Student: The target is a bacterial polymerase beta nucleotidyltransferase domain-containing protein: MDKILEEDLKNLKELLEKYKKEKKVLLAYLFGSCAERKTHKRSDIDIAIYLTGSEKEKLQILENLLMCSKKKLDILRLDDEDESPFIIQKALKGIPLIEPDEEILYKLWDRVLHETEHIRLKRNIYLDLNE

The starting binder is a nanobody: EVQLVESGGGLVKPGGSLRLSCAASGFTVGDRAMAWFRQAPGKEREFVSAIYRAGDTRYADSVKGRFTISRDNAKNSLYLQMNSLRAEDTAVYYCAAMTDRYGRVRWGYWGQGTLVTVSS

Structure prediction before any mutation:
């Protein structure tokens, strides 16, 4: 649809693939209005990433990703243990930008399902992820 | 309260130079990534230059070799030295700072902009 959006997502995906090869990014998801195809006005690009390494290395990666995009880019850090499980859940239901690391993905889903137990859809969601 | 205030814009002939300043308050300039963006009339805002917390710098290809970003922690200010200016550099220039709130990272603080016009 939007050529600038398409270019930004292509550039972001290429940079994220580089960091995946270096094992510095283990998850990356597109979520929010771009993932839901509700890109009417001033849509920001929302991505969620799981970072590894020192905080200095993580900040450098975050800075490089912000520079990659002409549109406003919001980055959710999935490696932040204080992040809301509802926001993590929304991000994980988005579109993967790289092949996810299975161990980290299962750990995050297990945390989300456990911490949202009272509103969680049945155990079927968890079993579907394993299938 | 965080504020970023740009200054130093003006009218300059092609080939000339300008130095933009961005005075920051509410945070220490050296504690986060800072950047310059610009927006020409009718165009999308575009990246110009950034300086990372460690002091490393980056430039858009269109300005490499002509523009220099720097900061002065004692004056809590960010600068953009612009040399060999061209008509295509005409734009409103914005200072921006990276924020990290609630695990959300973005260029979260912005100034109001300063106009640079490059014209014969």
């Amino acid at each position: 649809m939007d050529k600038i959006l398409e270019e930004d997502l292509k550039n972001l995906k290429e940079l994220l693939e580089k960091y995946k090869k270096e094992k510095k990014v283990l998850l990356a998801y597109l979520f929010g209005s771009c993932a839901e195809r509700k890109t009417h006005k001033r849509s920001d690009i929302d991505i969620a990433i799981y970072l590894t390494g020192s905080e200095k290395e993580k900040l450098q990666i975050l800075e490089n990703l912000l520079m990659c995009s002409k549109k406003k880019l919001d980055i959710l850090r999935l490696d932040d243990e204080d992040e809301s499980p509802f926001i993590i859940q929304k991000a994980l239901k988005g579109i993967p930008l790289i092949e996810p690391d299975e161990e980290i993905l299962y750990k995050l889903w297990d945390r989300v399902l456990h911490e949202t137990e009272h509103i969680r859809l049945k155990r079927n969601i968890y079993l579907d992820l394993n299938e | 309260e965080v504020q970023l205030v740009e200054s130093g814009g003006g009218l300059v002939k092609p080939g000339g130079s300008l130095r933009l300043s961005c005075a920051a308050s509410g945070f220490t300039v050296g504690d986060r990534a800072m950047a310059w963006f610009r927006q020409a009339p009718g165009k999308e805002r575009e990246f110009v230059s950034a300086i990372y917390r460690a002091g490393d710098t980056r430039y858009a290809d269109s300005v490499k070799g002509r523009f220099t970003i720097s900061r002065d922690n004692a004056k809590n200010s960010l600068y953009l030295q612009m040399n060999s200016l061209r008509a295509e550099d005409t734009a409103v220039y914005y200072c921006a700072a990276m924020t990290d709130r609630y695990g959300r990272v973005r260029w979260g603080y912005w100034g109001q902009g300063t106009l640079v016009t490059v014209s014969s």

How does it sit?

Tutor: The complexes are modelled, so structures and binding outcomes alike are predictions, not measurements. Numbering is sequential along each chain.

The binder's CDR3 runs beside target strand residues D74 to R77 and reaches helix residues L62, E63 and L66. CDR2 meets the target's helical surface from L59 to M67, with further contacts from CDR1 and the framework. This design is the current lead.

Student: Binder Y102, in CDR3, grazes target E83. Would Y102P bind more weakly or more strongly?

Tutor: Probably neither; the prediction is roughly equal, so the lead stays. Proline makes no lasting contact, and binder Y52 loses target Q60 and N64, apparently at little cost.

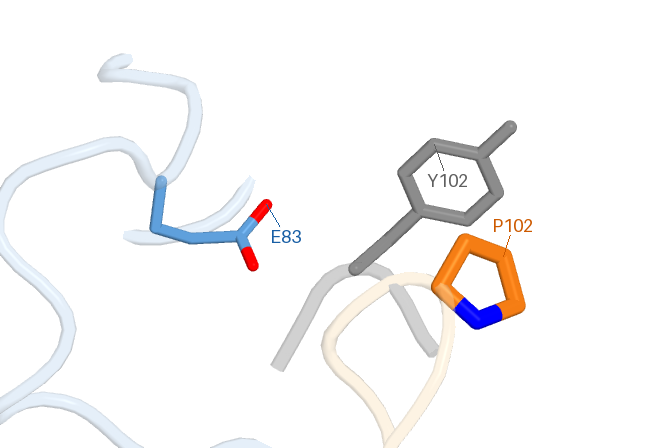
Y102P near target E83, with the old side chain gray, the new one orange and target residues blue. In every panel, a dashed line is a polar contact in that particular model; the discussion ignores those that don't recur across predictions.

Student: In CDR2, Y52 touches target Q60 and E63, R58 touches target M67, and both hydrogen-bond to target N64. Is binding preserved in Y52L/R58I?

Tutor: Essentially preserved, as modelled, and the lead is unchanged. Leucine keeps E63 and isoleucine keeps M67, suggesting the lost hydrogen bonds are dispensable here.

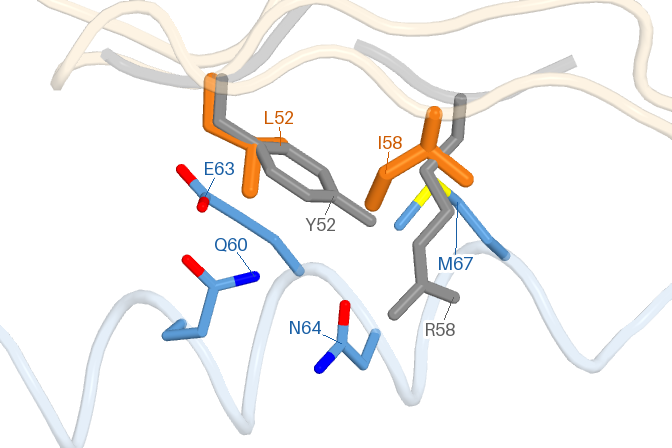
Y52L/R58I with target Q60, E63, N64 and M67.

Student: R106 in CDR3 forms a salt bridge with target D74. Does R106F leave affinity intact?

Tutor: No, predicted affinity drops sharply, and no reliable pose emerges. The likely cause is that phenylalanine cannot pair with aspartate's negative charge.

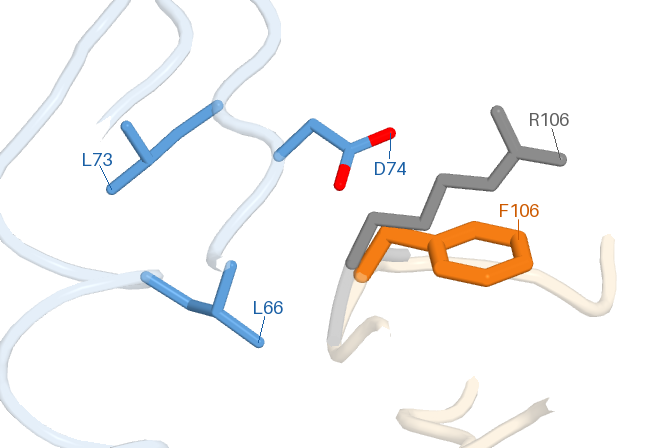
R106F with target L66, L73 and D74.

Student: Binder R53 rests on target L59. Binder V105 nestles against target L62, L66 and R77, and pairs backbones with target I75. Would R53T/V105P be an upgrade?

Tutor: No, a large predicted downgrade, with no dependable placement. Proline lacks the backbone NH used in strand pairing, which may matter, but this mutant isolates neither substitution.

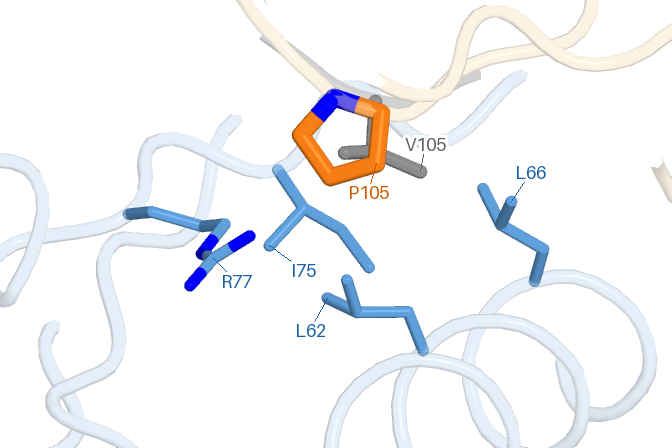
V105P with target L62, L66, I75 and R77.

Student: Where does V105R, replacing that same valine alone, land relative to the current lead?

Tutor: Far below it in the predictions, with its position unresolved. A long, charged side chain probably fits poorly against the target's leucines.

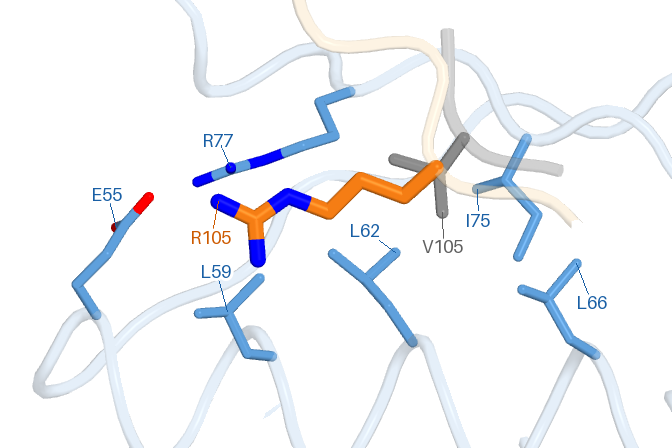
V105R laid onto the earlier design's pose, with target L62, L66, I75 and R77.

Student: Binder D56 skims target Q60, and binder M98 lies against target E63 and L66. Would D56H/M98R bind more weakly or more strongly?

Tutor: Much more weakly, the models suggest, and no pose is trustworthy. Arginine may suit the nonpolar L66 contact poorly, though D56H could contribute.

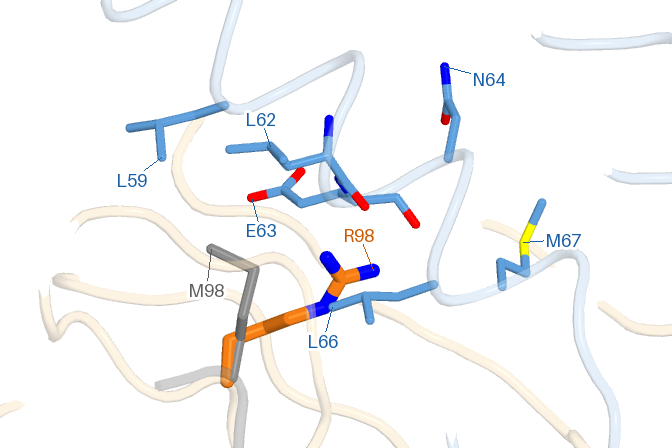
M98R laid onto the earlier design's pose, with target L62, E63 and L66.

Student: Back to the arginine paired with target D74: is binding preserved in R106I?

Tutor: No, predicted binding is greatly reduced, without a settled pose. Both aromatic and branched replacements fare badly, pointing to the lost charge pair.

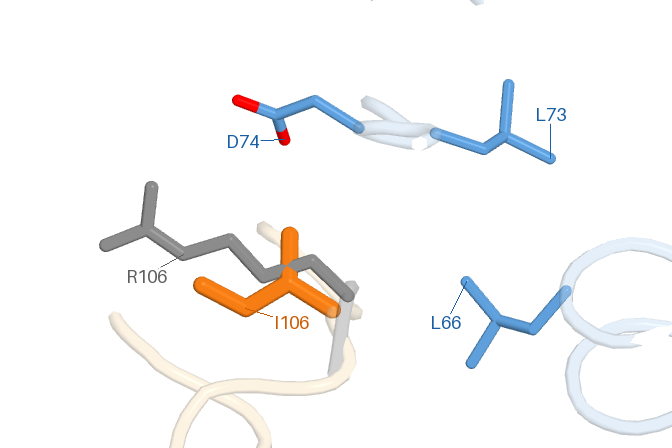
R106I with target L66, L73 and D74.

Student: Binder Y52 contacts target Q60, E63 and N64, while binder Y102 brushes target E83. Does Y52R/Y102R leave affinity intact?

Tutor: Predicted affinity actually increases, making this the current lead. R52 lies against target E63, N64 and M67, keeping the N64 hydrogen bond, while R102 only grazes target D80 and E83. Binder R58 gains a hydrogen bond to target M67's backbone, and binder G103's backbone gains one to target D80. Positive charge plausibly suits these acidic surroundings, but neither substitution is isolated here.

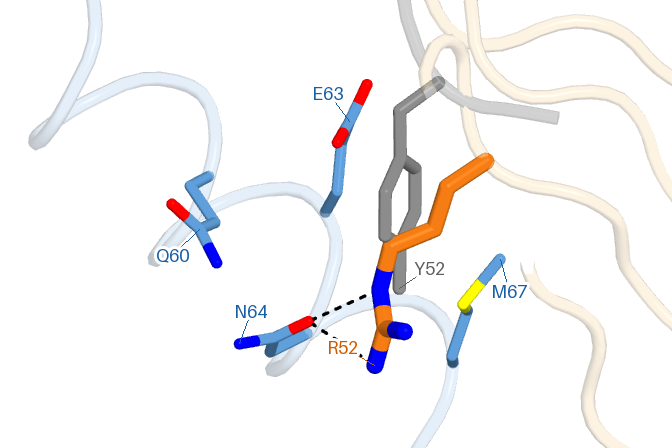
Y52R with target Q60, E63, N64 and M67.

Student: In this lead, I51 scarcely reaches target M67, and R104 touches target L76 and forms a salt bridge with target D74. Suppose someone swaps in I51P/R104E. Is that an upgrade?

Tutor: No, a predicted downgrade. E104 puts negative charge near D74, probably repelling it. P51 has no stable contact and may distort CDR2, where R52 and R58 each lose an interaction with target M67.

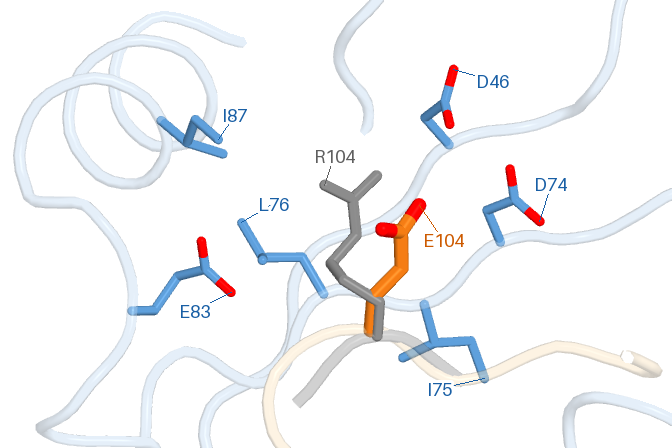
R104E with target D46, D74 and L76.

Student: R32 in CDR1 has no persistent target contact, and binder R58 touches target M67 and hydrogen-bonds to its backbone. Where does R32H/R58K land?

Tutor: Above the current lead in predicted binding, so both substitutions carry forward. H32 likewise lacks steady contact, and K58 touches M67 without the hydrogen bond. Binder E44 now meets target I4, and binder W107 hydrogen-bonds to target L66's backbone. Contacts at the substituted positions don't explain the gain.

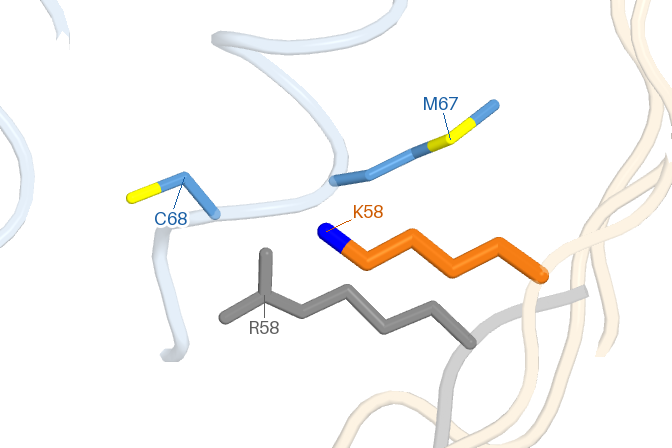
R58K with target M67 and C68.

Student: R53 in CDR2 leans on target L59. Would R53V bind more weakly or more strongly?

Tutor: More strongly, by prediction, and it becomes the current lead. Valine keeps L59, and its backbone hydrogen-bonds to target E63. A compact nonpolar side chain probably suits that leucine better.

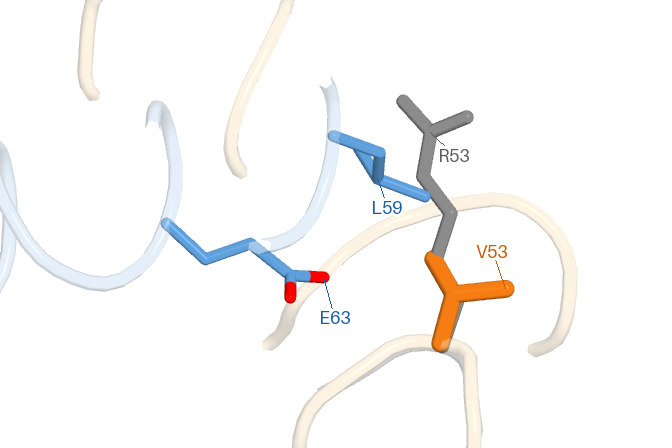
R53V with target L59 and E63.

Student: Take that valine together with binder M98, which touches target E63 and L66. Is binding preserved in V53M/M98W?

Tutor: No, computed binding falls steeply. W98 spreads across target L59, L62, E63 and L66, but M53 loses L59 and binder W107 loses its hydrogen bond. The extra bulk may shift the fit, despite tryptophan's wider reach.

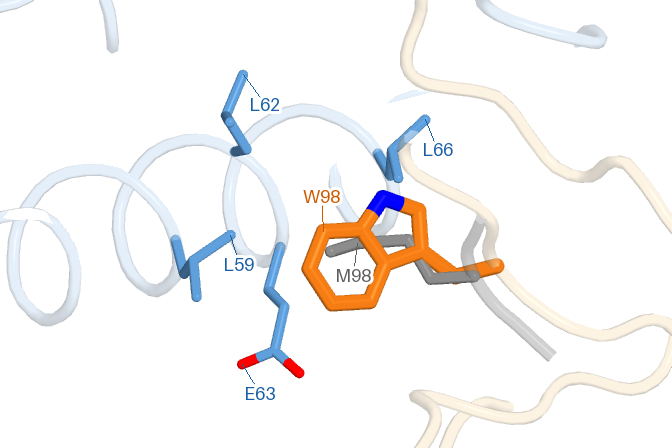
M98W with target L59, L62, E63 and L66.

Student: Binder V105 still sits against target L62, L66 and R77. Does V105F leave affinity intact?

Tutor: No, expected affinity drops. Phenylalanine keeps the backbone bond to target I75 but loses L66, and binder D100 loses its salt bridge to target R77. The ring is probably too large.

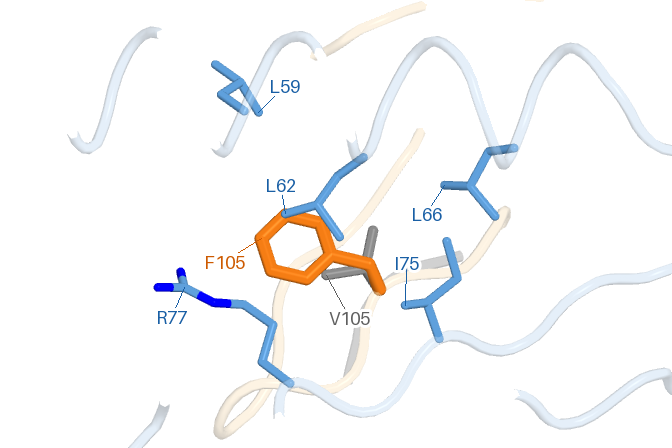
V105F with target L62, L66, I75 and R77.

Student: Binder R102 lightly brushes target D80 and E83. Would reverting it with R102Y be an upgrade?

Tutor: More of a wash in the predictions, so R102 stays. Tyrosine is equally peripheral, suggesting that Y52R drives the earlier joint gain.

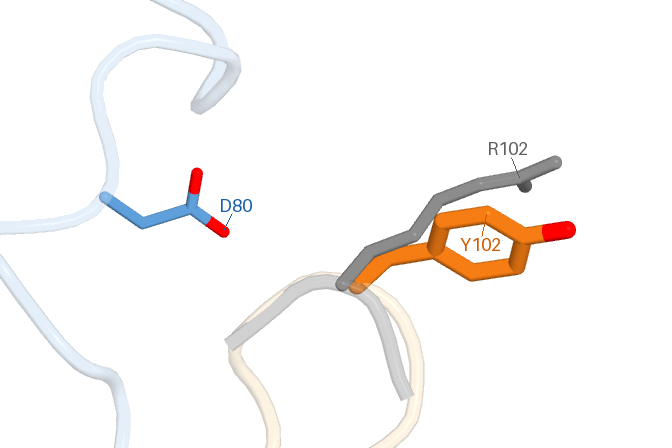
R102Y near target D80.

Student: Binder D100 pairs with target R77, and binder V105 touches target L62, L66 and R77. Where does D100K/V105L land?

Tutor: Far below the current lead, as computed. K100 brings positive charge beside R77, and L105 loses L66 while keeping its backbone pairing. Repulsion and poorer fit may both contribute.

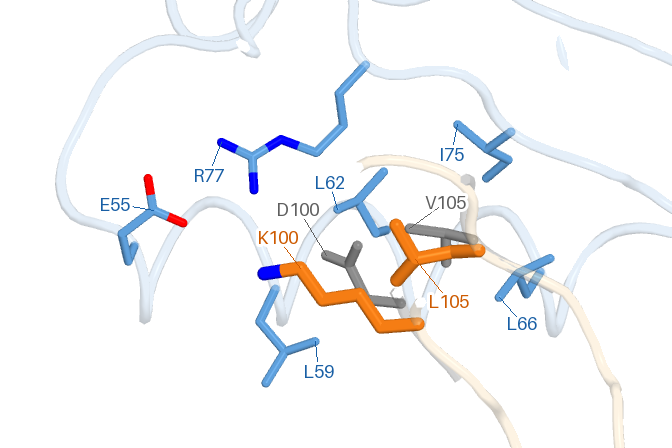
D100K/V105L with target L62, L66, I75 and R77.

Student: Binder G103's backbone hydrogen-bonds to target R77 and D80, and binder R104 rests on target L76. Would G103T/R104G bind more weakly or more strongly?

Tutor: Far more weakly, the prediction says. T103 loses steady contact, G104 only skims target I75, and binder D100's salt bridge disappears. Moving the glycine may reshape the loop.

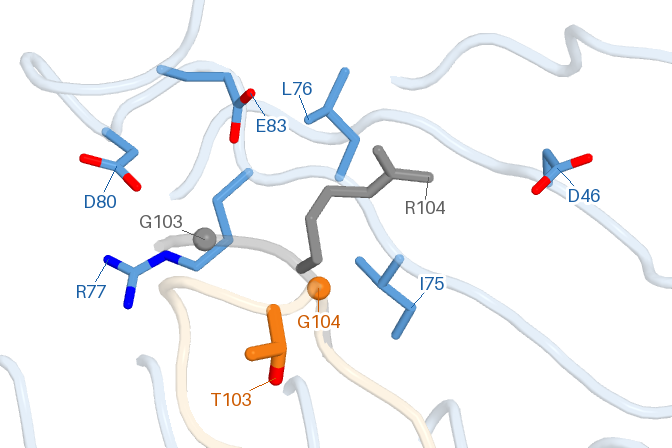
G103T/R104G with target I75, L76, R77 and D80.

Student: Which design comes out best overall?

Tutor: The one carrying R32H/Y52R/R53V/R58K/Y102R, which has a confidently modelled interface and is predicted to bind far better than the start: EVQLVESGGGLVKPGGSLRLSCAASGFTVGDHAMAWFRQAPGKEREFVSAIRVAGDTKYADSVKGRFTISRDNAKNSLYLQMNSLRAEDTAVYYCAAMTDRRGRVRWGYWGQGTLVTVSS

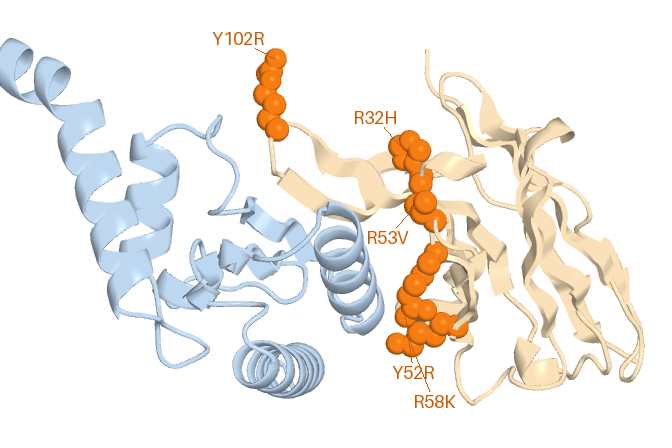
The final complex, with the target pale blue, the binder pale orange and side chains that differ from the start as orange spheres.

Student: What does this target want from a binder?

Tutor: The predictions favor a CDR3 that follows the target strand and complements its charges, with binder R106 facing target D74 and binder D100 facing target R77. They favor small, nonpolar V105 against the target's leucines, and keeping binder G103, R104 and M98, although those three and D100 change only in paired mutants.

In CDR2, they favor positive R52 beside target E63 and compact V53 on target L59. Binder positions 58 and 102 appear more tolerant. They disfavor hydrophobic replacements for R106, bulk or positive charge at binder position 105, and probably like charges facing target D74 or R77, crowding against the helix, and anything that disrupts CDR3's backbone pairing.